# A nanobody against a bacterial nucleotidyl transferase domain protein

The target is a bacterial polymerase nucleotidyl transferase domain-containing protein.

Target sequence: MSPPDRLKHILNEYLQGIREALGHELDSLVLYGSQARGEATDESDIDVLCIMRGPFDYGELILKTGEVSAELSLKHEVVISTAFVTRSDYESRNTPFLMNVRREAVTI

Starting nanobody, numbered sequentially and not by an antibody scheme: EVQLVESGGGLVKPGGSLRLSCAASGFTSRDYDDFWFRQAPGKEREFVSAIDYDGDISYADSVKGRFTISRDNAKNSLYLQMNSLRAEDTAVYYCVTLVHDGVVGFQYWGQGTLVTVSS

Structure prediction before any mutation:
Amino acid sequence: MSPPDRLKHILNEYLQGIREALGHELDSLVLYGSQARGEATDESDIDVLCIMRGPFDYGELILKTGEVSAELSLKHEVVISTAFVTRSDYESRNTPFLMNVRREAVTI
Amino acid sequence: EVQLVESGGGLVKPGGSLRLSCAASGFTSRDYDDFWFRQAPGKEREFVSAIDYDGDISYADSVKGRFTISRDNAKNSLYLQMNSLRAEDTAVYYCVTLVHDGVVGFQYWGQGTLVTVSS
Repeated sequence: MSPPDRLKHILNEYLQGIREALGHELDSLVLYGSQARGEATDESDIDVLCIMRGPFDYGELILKTGEVSAELSLKHEVVISTAFVTRSDYESRNTPFLMNVRREAVTI
Repeated sequence: EVQLVESGGGLVKPGGSLRLSCAASGFTSRDYDDFWFRQAPGKEREFVSAIDYDGDISYADSVKGRFTISRDNAKNSLYLQMNSLRAEDTAVYYCVTLVHDGVVGFQYWGQGTLVTVSS
């Protein structure tokens, strides 16, 4: 499986797991960072931003998503790094990070 | 690169005590929330304790009164004092740090430290 196809496979499995874990609360899932820019090396993390439909509790999110991330990271021998933001903040806030993500992100 | 390293786990008899530590490195911000989670063999991970960036502390009901979370921001270290340990406290304990960059929360996990409570 070529590197782009392998990444797509991993991301599809990740999305399925996260949708099962978060249900309606998940708005969307986006890839960012070197993988999204096409600049990844063999050792690059897979950086994913979970965009949440509304306000959330970080402790609950960490519990619900941590198992999915850990399972797939072990299975595929990769590091999947997950961050969280609300849809409202993702669209309205102009931090350097969010401006870069909006420019480079790939919806999964 | 952010790294979290847990230590202090081991074998202890019921009623005993252990102190877990989590050393953090690679942070450029001091605005973070810290958590302890645990996972017993064959069970799902569960919340143990948290201390947020303002210093507000919470505990799972099963550990209230026995466990104490604390943090030393100058040393970038998180602690869990565990007293009156029971067999059901046997688990791998993980420290987790949520680092805030504006409205985005980035989560980082340690590799875990094993606590075994047994006669």

All structures and binding effects here are model predictions, and experiments might show something different.

## CDR3 and the surface around target Phe97

Phe106→Tyr, made in the starting nanobody, leaves it a far weaker predicted binder. Phe106 sits in CDR3 and rests against target Ala83 and Phe97, while the tyrosine variant has no reliable placement on the target. Tyrosine adds only a hydroxyl, which suggests that this nonpolar spot lacks either room or a hydrogen-bond partner for it. The starting sequence remains the template, the best design so far, on which the next is built.

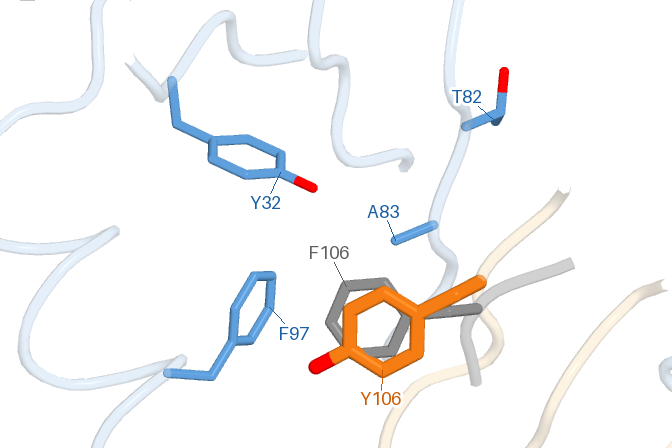
Phe106→Tyr, with the old side chain in gray, the new one in orange, and target Tyr32, Thr82, Ala83 and Phe97 in blue. Throughout, dashed lines are the polar contacts of just the one model drawn; some don't hold up in repeat predictions, and the text doesn't count them.

When it comes to Asp101→Gly with Phe106→Leu, predicted binding gets much worse. Asp101, also in CDR3, only grazes target Phe97, and the variant gives no trustworthy complex to compare. Glycine may loosen the loop, and leucine lacks the flat ring that lay against Phe97. Either could be responsible, and neither is kept.

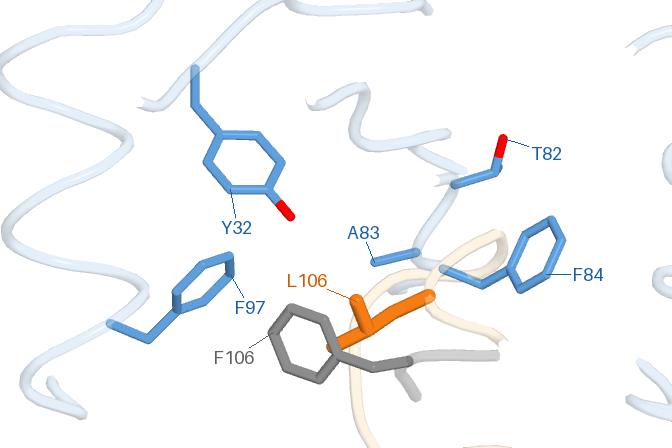
Phe106→Leu, overlaid on the template's pose, near target Ala83, Phe84 and Phe97.

After Phe106→Ile alone, modelled binding deteriorates sharply, and no convincing bound arrangement emerges. Isoleucine is nonpolar but branches close to the backbone and has no ring. Hydrophobicity by itself therefore seems insufficient against target Ala83 and Phe97, and phenylalanine stays.

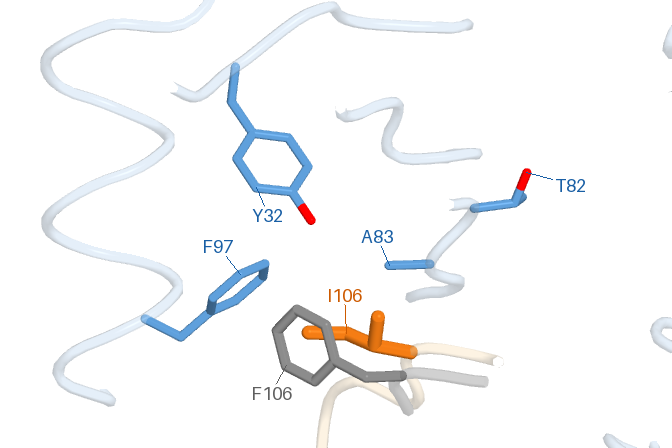
Phe106→Ile beside target Tyr32, Thr82, Ala83 and Phe97.

In the predictions, the CDR3 pair Leu98→Arg and Val103→Asn appears to compromise binding severely. In the template, binder Leu98 touches target Tyr58, and Val103 lies against target Asp89 and Arg93. The variant cannot be placed reliably and is dropped. Both changes put polar groups where hydrocarbon met the target, a plausible cost that cannot be assigned to either alone.

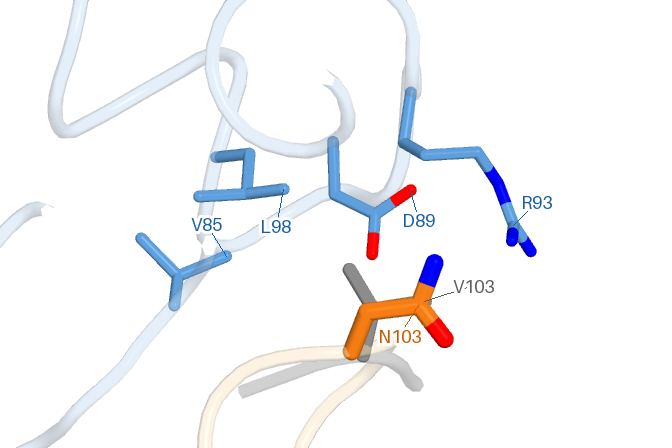
Val103→Asn, overlaid on the template's pose, with target Val85, Asp89, Arg93 and Leu98.

For the modelled complex, Val103→Ile with Phe106→Val is a strongly affinity-reducing combination, and its contacts are too uncertain to read. Isoleucine adds bulk beside target Asp89 and Arg93, while valine removes the ring from Ala83 and Phe97. The earlier designs make position 106 the likelier cause, without clearing Ile103. The template stands.

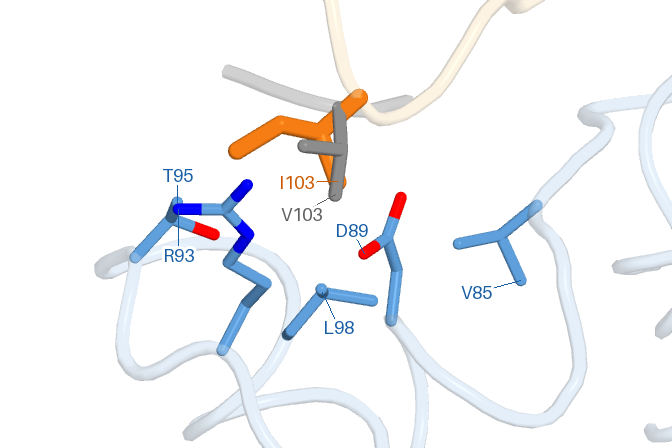
Val103→Ile among target Val85, Asp89, Arg93, Thr95 and Leu98.

Val104→Tyr with Gln107→Tyr leaves the nanobody a much weaker binder by prediction. In the template's CDR3, Val104 nestles among target Val85, Phe97 and Leu98, and Gln107 leans on target Phe84. The larger rings may crowd these sites, though there is no dependable structure to confirm it. Both are discarded.

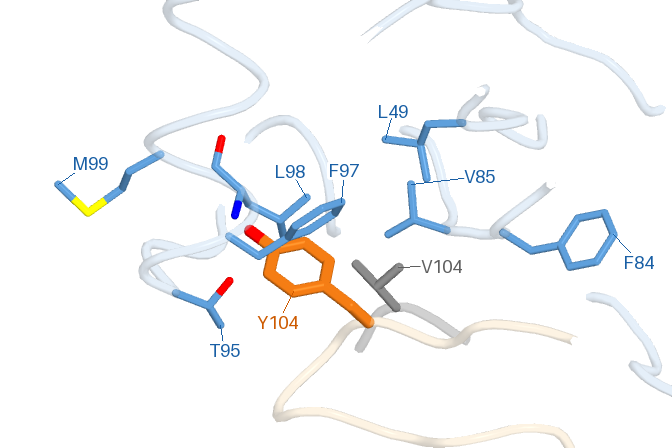
Val104→Tyr, overlaid on the template's pose, with target residues including Val85, Phe97 and Leu98.

With Val96→Ile and Val104→Arg, computed binding gets far worse, and no credible complex results. Val96, at the base of CDR3, contacts target Ile62, and isoleucine is a modest enlargement. Arginine brings a long, charged side chain to the nonpolar cluster around Val104, making it the more probable culprit, although the pair does not isolate it. Both valines stay.

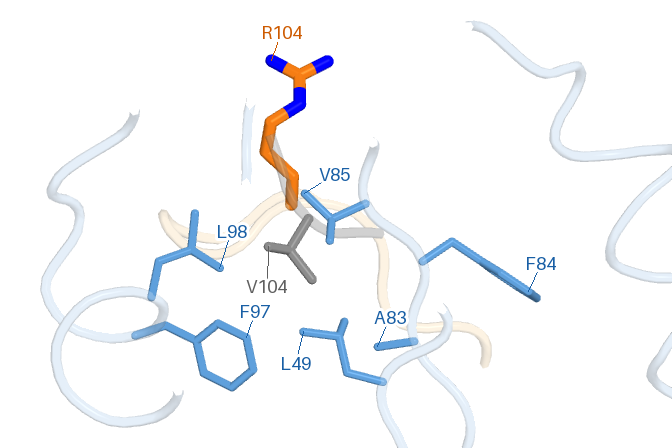
Val104→Arg, overlaid on the template's pose, near target Leu49, Val85, Phe97 and Leu98.

## Around target Tyr58 and the Val85 patch

After His100→Leu in CDR3, predicted binding remains comparable. Leucine lies against target Tyr58 as histidine does, so the contact apparently does not need histidine's polar ring. Binder Gln107 also picks up a contact with target Ile62, with no evident net benefit. The template keeps His100.

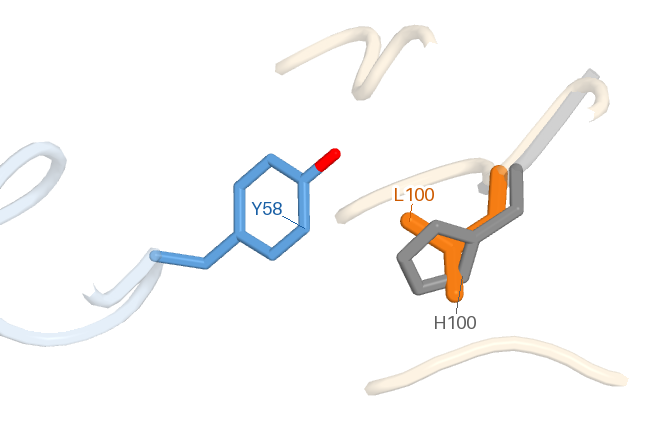
His100→Leu next to target Tyr58.

According to the model, Val103→Pro appears to boost binding. Proline retains valine's contacts with target Asp89 and Arg93 and also reaches target Val85 and Leu98, joining the nonpolar patch that holds binder Val104. Its ring restricts the backbone too, which may help hold CDR3 in its bound shape. This design becomes the template.

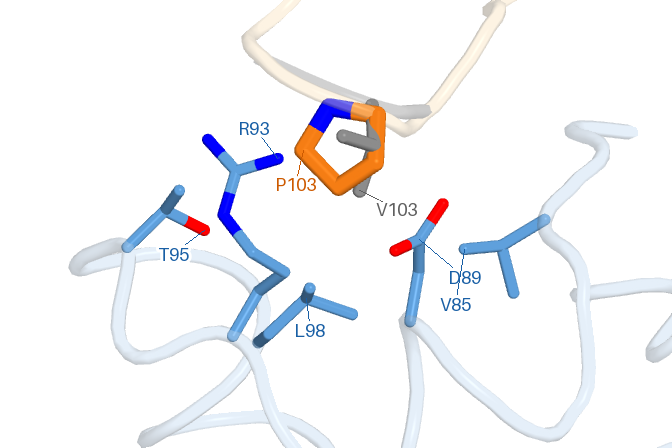
Val103→Pro with target Val85, Asp89, Arg93, Thr95 and Leu98.

Pro103→Asp is predicted to be a strongly affinity-reducing change, leaving no well-defined bound position. One might expect a salt bridge to target Arg93, but target Asp89 is also close, and the Val85 and Leu98 that proline touches there offer a carboxylate nothing. Repulsion and lost nonpolar packing are both plausible, and Pro103 is retained.

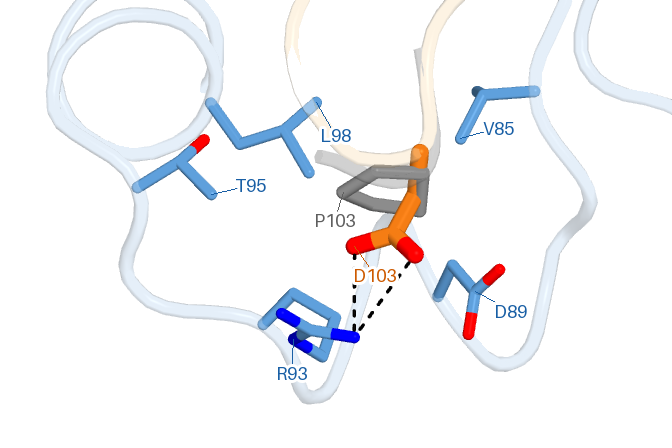
Pro103→Asp beside target Val85, Asp89, Arg93 and Leu98.

His100→Met makes the nanobody a weaker predicted binder. Methionine still meets target Tyr58, but binder Leu98 loses a contact that it makes with target Phe84 in the current template. Since leucine was tolerated at position 100 in the earlier template, the cost may come from methionine's length and flexibility more than from losing histidine. His100 stays.

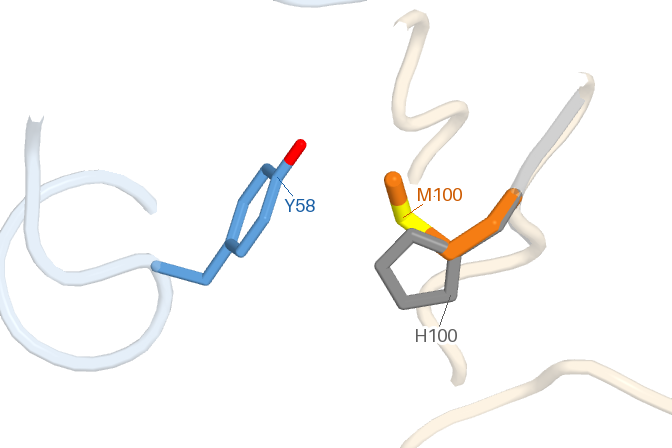
His100→Met next to target Tyr58.

As for Phe35→Met with Val104→Trp, expected binding gets much worse. Phe35, in CDR1, covers Gly59 and Ile62 on a target helix, and methionine may cover them less well. Tryptophan may overfill the space among target Val85, Phe97 and Leu98. The variant has no reliable structure, the two effects cannot be separated, and neither change is kept.

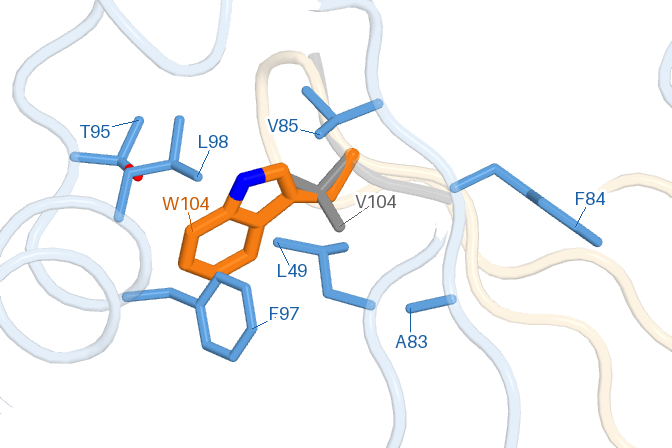
Val104→Trp, overlaid on the template's pose, near target Phe84, Val85, Phe97 and Leu98.

After Pro103→Ala, computed binding deteriorates. Alanine still touches target Asp89 and Arg93 but falls short of target Val85 and Leu98, and the binder's own Leu98 parts from target Phe84. This supports the idea that proline's value lies partly in reaching the nonpolar patch, which neither alanine nor valine does. Proline remains.

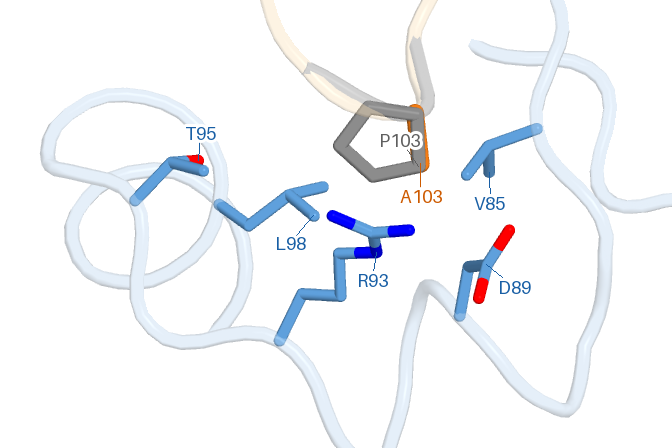
Pro103→Ala among target Val85, Asp89, Arg93, Thr95 and Leu98.

## Loop positions outside the contact surface

In the predictions, Arg30→Asp in CDR1 with Val99→Ile in CDR3 appears to strengthen binding. Neither position makes lasting contact with the target before or after, so direct contacts do not explain the gain. Elsewhere, the backbone of binder Gly105 gains a hydrogen bond to target Tyr58, perhaps through a small shift of CDR3. Neither change can be credited alone, and both enter the template alongside Pro103.

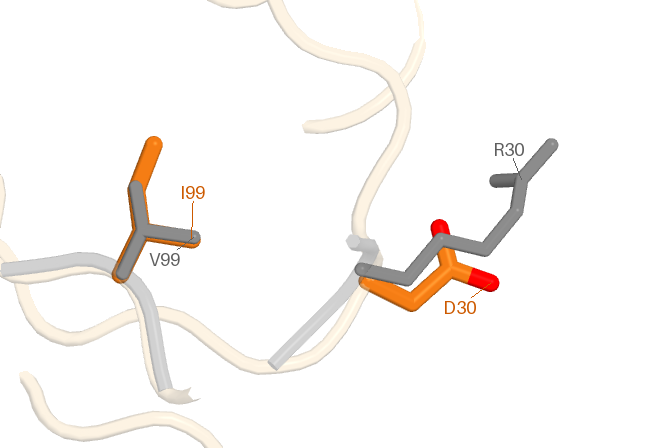
Arg30→Asp and Val99→Ile, with no target residue near enough to be drawn.

## CDR3 beside target Ile62 and Phe84

For the modelled complex, binder Leu98→Val is a roughly affinity-neutral change. Leucine spans target Tyr58, Ile62 and Phe84, whereas the shorter valine reaches only Tyr58. Meanwhile binder Phe35 gains contact with Tyr58, and binder Gln107 leaves Ile62 and now uses its own backbone to hydrogen-bond to that of target Thr82. These adjustments may offset the lost packing. The template keeps leucine.

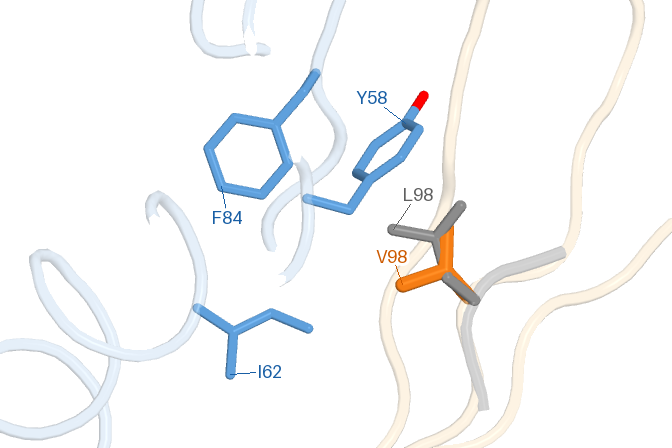
Binder Leu98→Val with target Tyr58, Ile62 and Phe84.

Gln107→Glu leaves the nanobody a weaker binder in the model. Both side chains lie against target Ile62 and Phe84. Glutamine's hydrogen bond to the backbone of target Thr82 gives way to one between the two backbones, and glutamate adds a bond to target Thr65. That new bond may not repay the cost of stripping water from a charge beside nonpolar residues. Gln107 is retained.

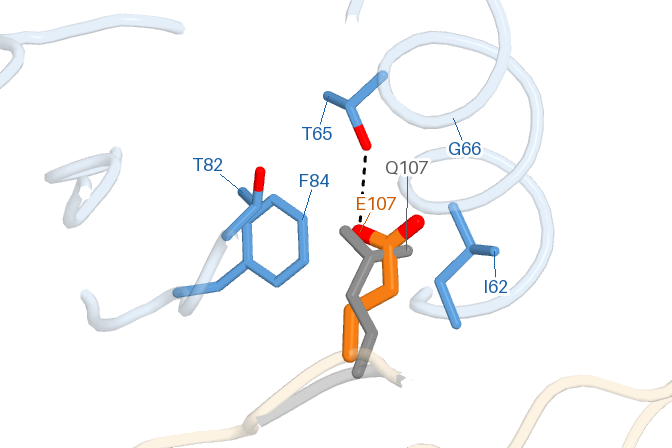
Gln107→Glu with target Ile62, Thr65, Gly66, Thr82 and Phe84.

## The interface as a whole

The best design carries Arg30→Asp, Val99→Ile and Val103→Pro. It is predicted to bind far better than the starting nanobody, and its interface is modelled with moderate confidence.

Final sequence: EVQLVESGGGLVKPGGSLRLSCAASGFTSDDYDDFWFRQAPGKEREFVSAIDYDGDISYADSVKGRFTISRDNAKNSLYLQMNSLRAEDTAVYYCVTLIHDGPVGFQYWGQGTLVTVSS

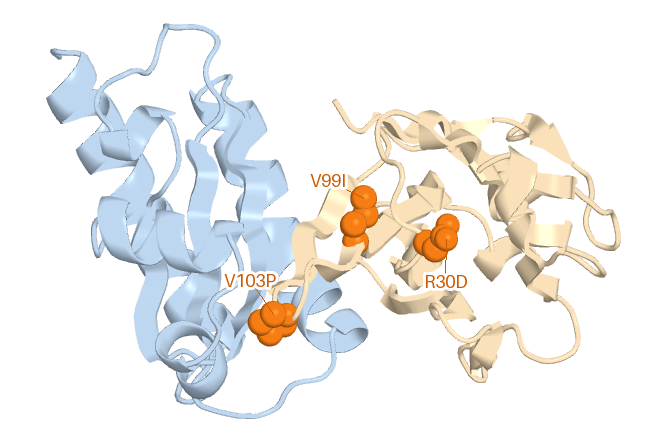
The final complex, with the target in pale blue, the binder in pale orange and the changed side chains as orange spheres.

The predictions favor a largely nonpolar, closely fitted CDR3, with the backbone of Gly105 hydrogen-bonded to target Tyr58 and to the backbone of target Phe84. Position 106 prefers phenylalanine against target Ala83 and Phe97, since tyrosine or isoleucine alone is very costly. Position 103 does best with proline, which reaches target Val85 and Leu98. A compact valine seems to suit position 104, although its larger replacements were tried only alongside other changes.

Binder Phe35, Phe37, Val96, Leu98 and Trp109 form a hydrophobic face around target Ile62, of which the framework residues Phe37 and Trp109 were never varied. Beside them, neutral glutamine is favored over glutamate at 107. There is some freedom near target Tyr58, where valine serves at 98 and leucine at 100, and the pair Asp30 and Ile99 helps without steady contact of its own.

The predictions argue against replacing Phe106, placing methionine at 100, putting a negative charge at 103 or 107 and, less certainly, adding bulk or charge at 104.